Designing a minibinder against a (2Fe-2S) ferredoxin domain

The surface this binder covers, on a (2Fe-2S) ferredoxin domain-containing protein from Eubacteriales, combines a helical stretch with a neighboring strand and loop. It offers aromatic and aliphatic side chains with polar ones alongside, and a 64-residue minibinder lays a four-stranded sheet across it. All structures and binding effects here are computed, not measured.

Target sequence: MEISVCVGSSCFLRGAPQVLEALQREIASHRLEQKVILKGSFCLNSCTRGVTVVLDQQVFTGVLPEAVPELFLSHVLAKLALQ

Starting binder: DLVMEAVRFIKKRVPSARMIFEFVDDGKLGVIFRDKDGNYYLVIIDIETGEKTLIIKPAPPNNQ

At the outset, the binder's first strand runs along the target, with I20 against target E21, F21 against L20, L38 and K39, and F23 against V7, G40 and F42. Binder I32, Y40, L42, I55 and K57 gather around target F12. Each design makes a few replacements in the working design, the best so far, and is compared with it.

The outcome of V24E with E48K is no real change in predicted binding. Binder position 24 lies in the first strand and 48 in a loop. Neither holds a steady contact with the target before or after, which may be why new charges there matter little.

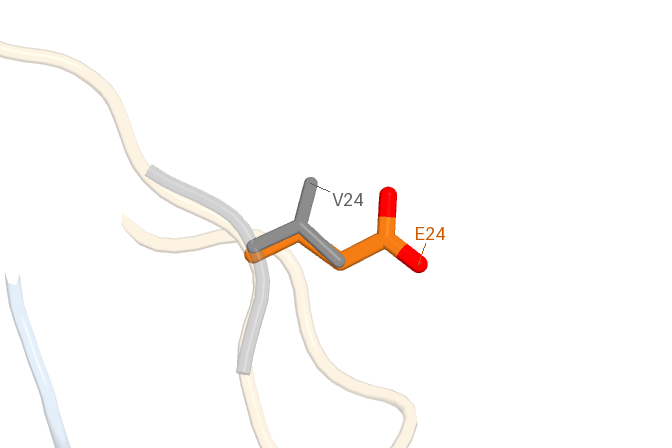
V24E, with no target residue near enough to draw; in close-ups, old side chains are gray, new ones orange and target residues blue. These views use one predicted model apiece and draw its polar contacts as dashes; some don't hold up in repeat predictions, and the text doesn't count them.

In terms of predicted binding, L29V, I44K and P61S together are neither a gain nor a loss. Position 29, in the second strand, and loop position 61 stay clear of the target. In the third strand, K44 rests against target F42 as I44 does, plausibly using the hydrocarbon stem of lysine in place of isoleucine.

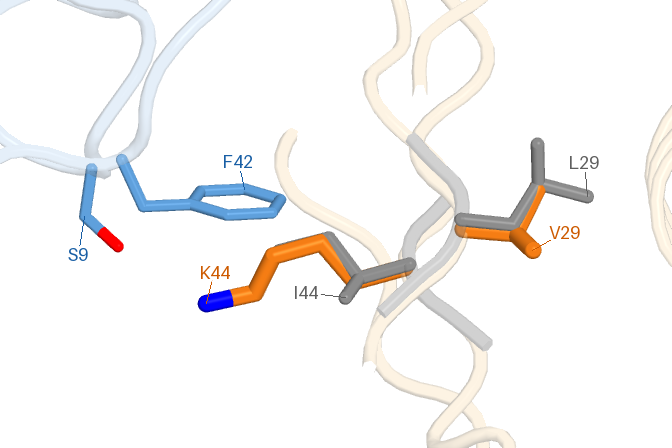
I44K and L29V, shown with target S9 and F42.

A design with V24E, R34K and N62P is predicted to bind about as strongly as the working design. In the second strand, R34 only grazes target E21, whereas K34 forms a salt bridge with it. The opposite charges suit each other, but bring no clear benefit here. Position 24 and loop position 62 make no lasting contact.

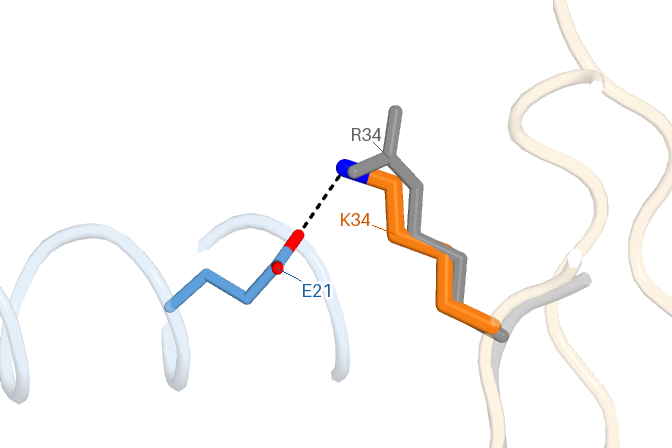
R34K beside target E21.

With R34K and I44K, modelled affinity probably stays level. K34 again pairs with target E21, and K44 keeps the contact with F42. A salt bridge must compete with water for both its partners, which could explain the small return. The starting binder remains the working design.

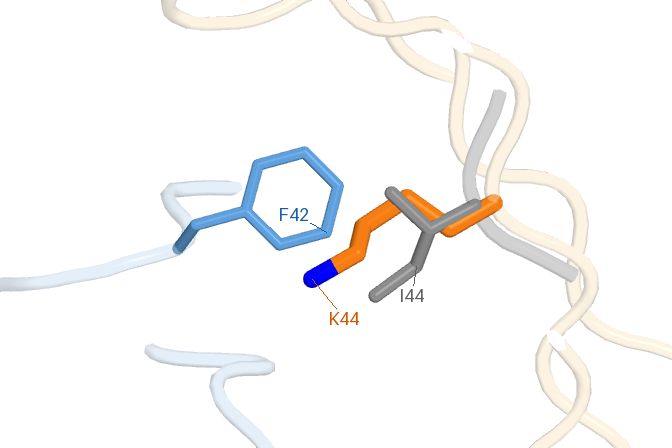
I44K next to target F42.

D1S, I44K and P60S likely make a tighter binder in the prediction, and all three carry forward. Loop positions 1 and 60 have no steady hold on the target with either side chain, and position 44 still leans on F42. The contacts do not explain the gain, and I44K has already appeared in designs that stayed level.

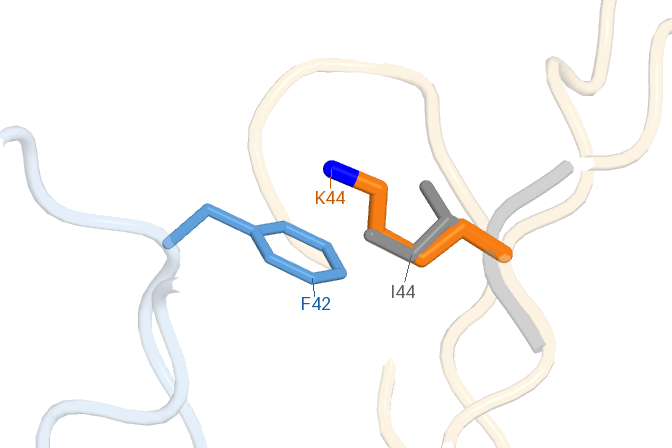
I44K and the target's F42.

The outcome of S16D, V24E and R34K is essentially unchanged predicted binding. Loop position 16 remains out of contact, E24 now brushes target G40, and K34 makes the salt bridge to E21 that R34 lacks. The working design stays as it is.

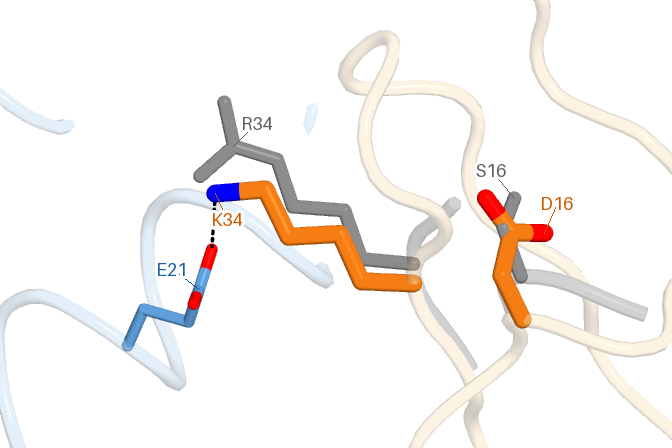
R34K and S16D, shown with target E21.

For predicted binding, I20N, Y40W and K57V are a large step backward. N20 keeps the backbone hydrogen bond to target Q24 but loses isoleucine's packing against E21. In the third strand, W40 covers F12, P17, Q18 and E21 as tyrosine does, but has no hydroxyl, and the hydrogen bond to E21 disappears. In the fourth strand, the shorter V57 retains F12 and L13 but loses G15. A new salt bridge from binder R34 to E21 evidently fails to compensate, and any of the replacements could be responsible.

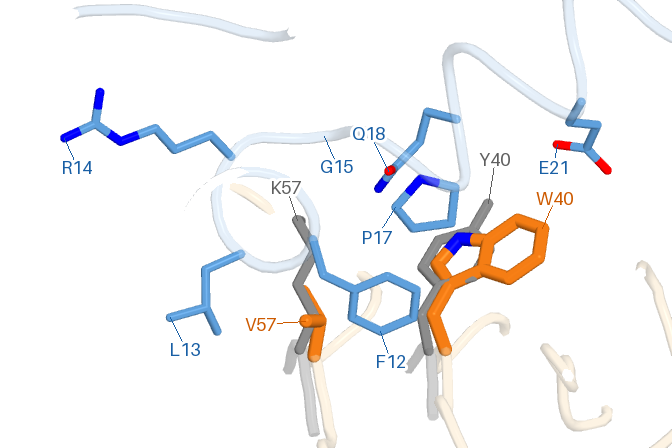
Y40W and K57V among target F12, L13, R14, G15, P17, Q18 and E21.

The design carrying V24E, L29V and R34K is expected to bind about as well as the working design. Positions 24 and 29 make no steady contact before or after. K34 bridges to target E21 once more, without an evident advantage.

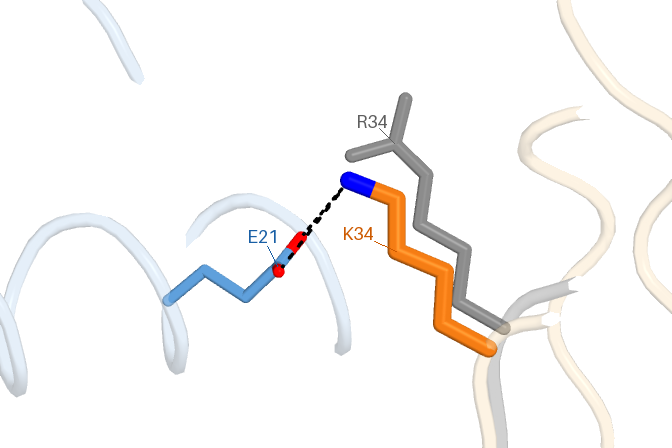
R34K with the target's E21.

With R34K and K44I, computed affinity probably holds level. K34 pairs with target E21, and the restored isoleucine lies against F42 just as lysine does. Position 44 seems to accept either side chain, so the working design keeps K44.

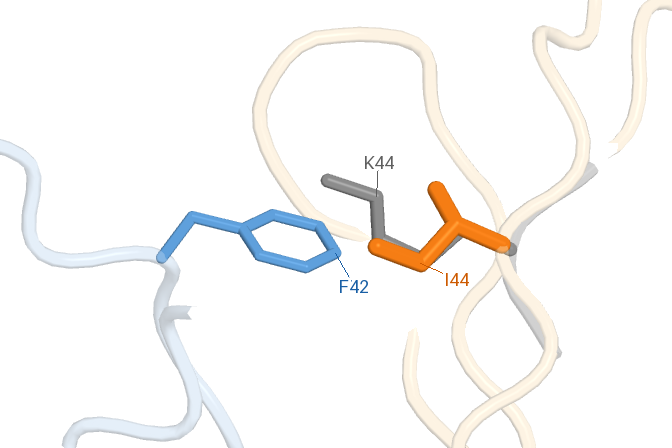
K44I beside target F42.

R34K, E48K and P61S likely tighten predicted binding, and this becomes the working design. K34 turns a glancing contact with target E21 into a salt bridge, while loop positions 48 and 61 stay off the target. Each replacement has appeared in a design that stayed level, so neither the bridge nor either loop change can claim the gain alone.

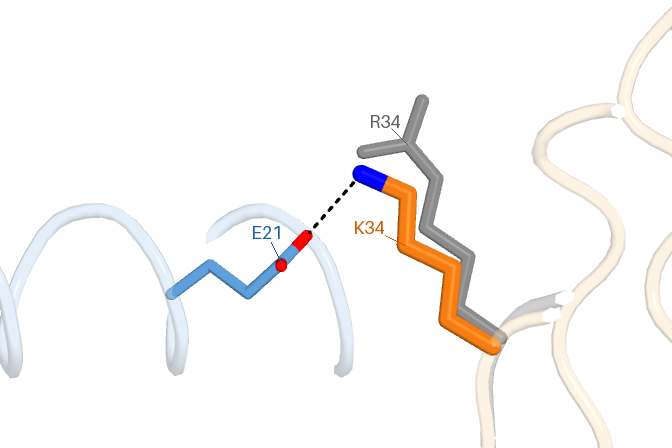
R34K and target E21.

The outcome of I55L with K57P is a large loss of predicted binding. Both sit in the fourth strand. L55 keeps target S9 and F12 but lets go of L13. Where K57 lies along F12, L13 and Q18, proline only skims the first two, although binder P58 now meets L13. Proline is short and lacks the backbone NH used in strand pairing, so it may both uncover the target and distort the strand.

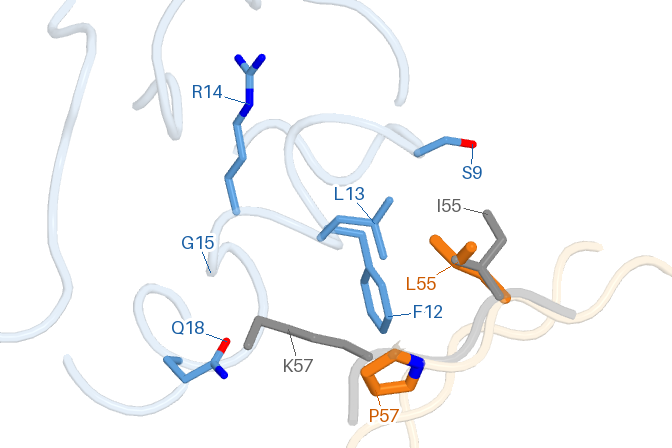
I55L and K57P with target S9, F12, L13, R14, G15 and Q18.

In terms of predicted binding, F23Y, K34Y and K57Y are a major setback. In the working design, F23 sits against target V7, G40 and F42, K34 pairs with E21, and K57 reaches F12, L13 and Q18. The new design cannot be placed reliably on the target, so its contacts are unknown. A hydroxyl in the largely nonpolar site at 23 and rigid rings in place of flexible, charged lysines are all possible causes.

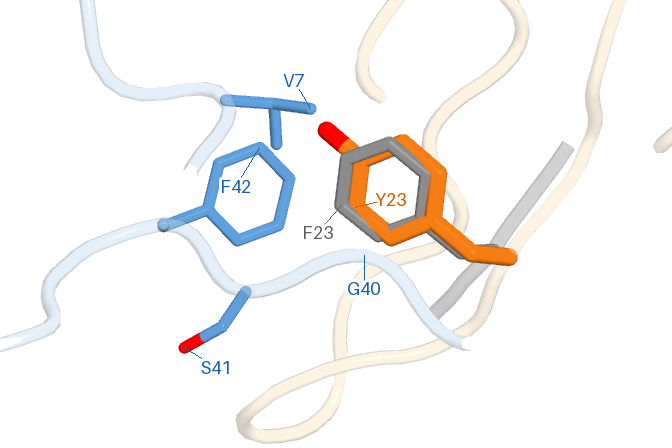
F23Y, shown with target V7, G40, S41 and F42.

A design with Y41L and L42Y, both in the third strand, is predicted to bind far less strongly than the working design. Position 41 hardly meets target F12 either way. Y42 keeps leucine's contact with F12 and adds packing and a hydrogen bond to V7, through that residue's backbone. Binder K34 also settles against E21, and K44 hydrogen bonds to S9. These additions do not explain the loss; perhaps the larger ring crowds the interface, or removing Y41 unsettles the binder's fold.

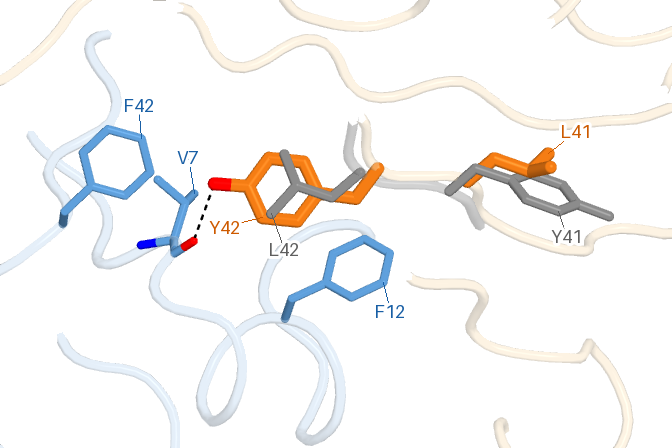
L42Y and Y41L with target V7, F12 and F42.

With V24E and N62P, modelled affinity probably rises, and both join the working design. Previously out of contact, the two positions now lightly touch the target, E24 at G40 and P62 at L13. More happens nearby: binder K57 hydrogen bonds to the backbone of L13, and N63 lies against R14 and hydrogen bonds to Q18. Proline may steady the tail in a useful position, though the same pair brought no gain alongside R34K in the starting binder.

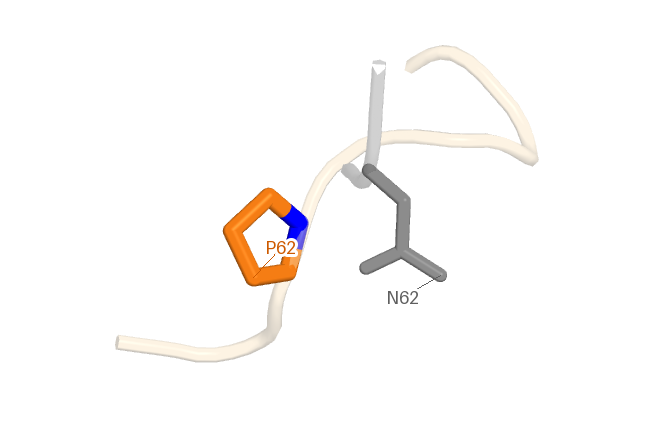
N62P, with the earlier binder laid onto the new pose and no target residue near enough to draw.

D25N, Y40L and K57R likely make a far looser binder in the prediction. In the first strand, N25 preserves aspartate's contacts with target S41 and F42, including the hydrogen bond to the F42 backbone. R57 likewise preserves lysine's contacts with F12 and L13. L40, however, reaches only F12 and P17, giving up Q18, E21 and the hydrogen bond to E21. Binder I32 gains P17 while N63 loses R14. The missing tyrosine is the most natural suspect, although it is not tested alone.

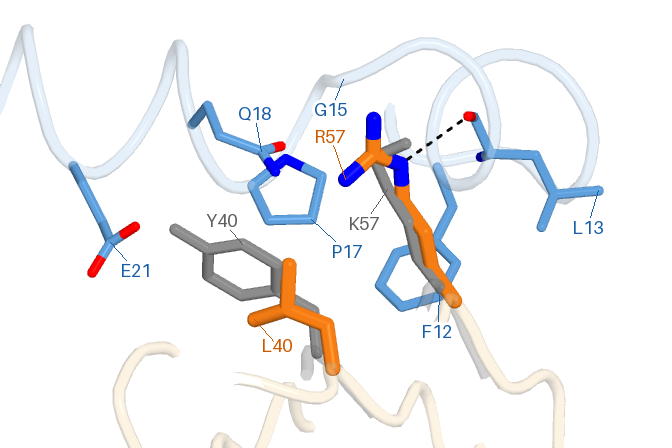
K57R and Y40L among target F12, L13, G15, P17, Q18 and E21.

The outcome of I32V with Y41F is no appreciable change in predicted binding. V32, in the second strand, still meets target F12, and F41 stays at its fringe. Binder F23 picks up S41 and L42 picks up V7. These small trims preserve each side chain's character and seem tolerated, but are not carried forward.

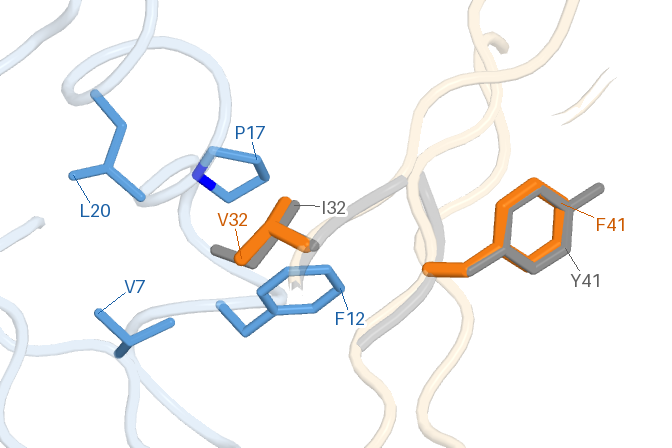
I32V and Y41F with target V7, F12, P17 and L20.

For predicted binding, F23L with Q64W is an improvement, and both are kept. L23 retains target V7, G40 and F42 and adds S41. Around it, binder F21 reaches G40, D25 hydrogen bonds to S41 and I32 meets V7, suggesting that the smaller leucine lets the sheet sit closer. At the tail's end, Q64 hydrogen bonds to the R14 backbone, whereas W64 forms backbone-to-backbone hydrogen bonds with R14 and G50 and also lies against R14, an arginine being a good partner for an indole ring. Either replacement, or both, could supply the gain.

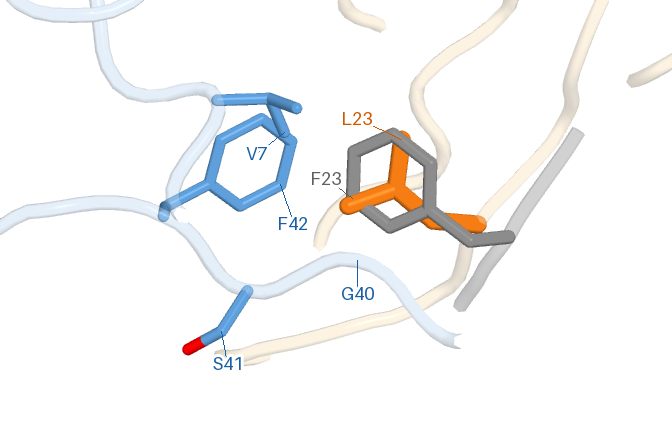
F23L with target V7, G40, S41 and F42.

This design is the best overall, with a confidently modelled interface and predicted binding far better than the start. It carries D1S, F23L, V24E, R34K, I44K, E48K, P60S, P61S, N62P and Q64W.

Final binder: SLVMEAVRFIKKRVPSARMIFELEDDGKLGVIFKDKDGNYYLVKIDIKTGEKTLIIKPASSPNW

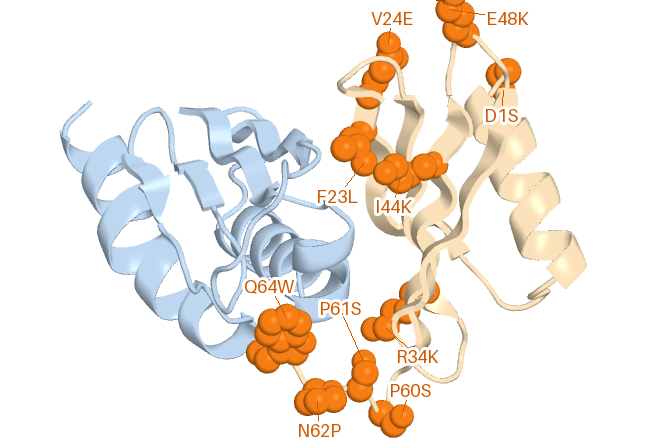
The final complex, with the target pale blue, the binder pale orange and side chains that differ from the start as orange spheres.

The predictions favor a binder that surrounds target F12 with nonpolar surface: aliphatic side chains at 32, 42 and 55, tyrosine at 40, whose hydroxyl also reaches E21, and lysine at 57, extending to L13. Along the first strand, they favor hydrophobic I20, F21 and L23, with D25 hydrogen bonding to target S41 and F42. Binder K28 and either lysine or isoleucine at 44 also cover F42. K34 pairs with target E21, though without a consistent gain, and a tail of P62, N63 and W64 extends the interface to R14.

The predictions discourage replacing Y40 or K57, or combining a bulky tyrosine at 42 with leucine at 41. Every such design fares far worse, although each carries several replacements, so the cost of any single one remains uncertain.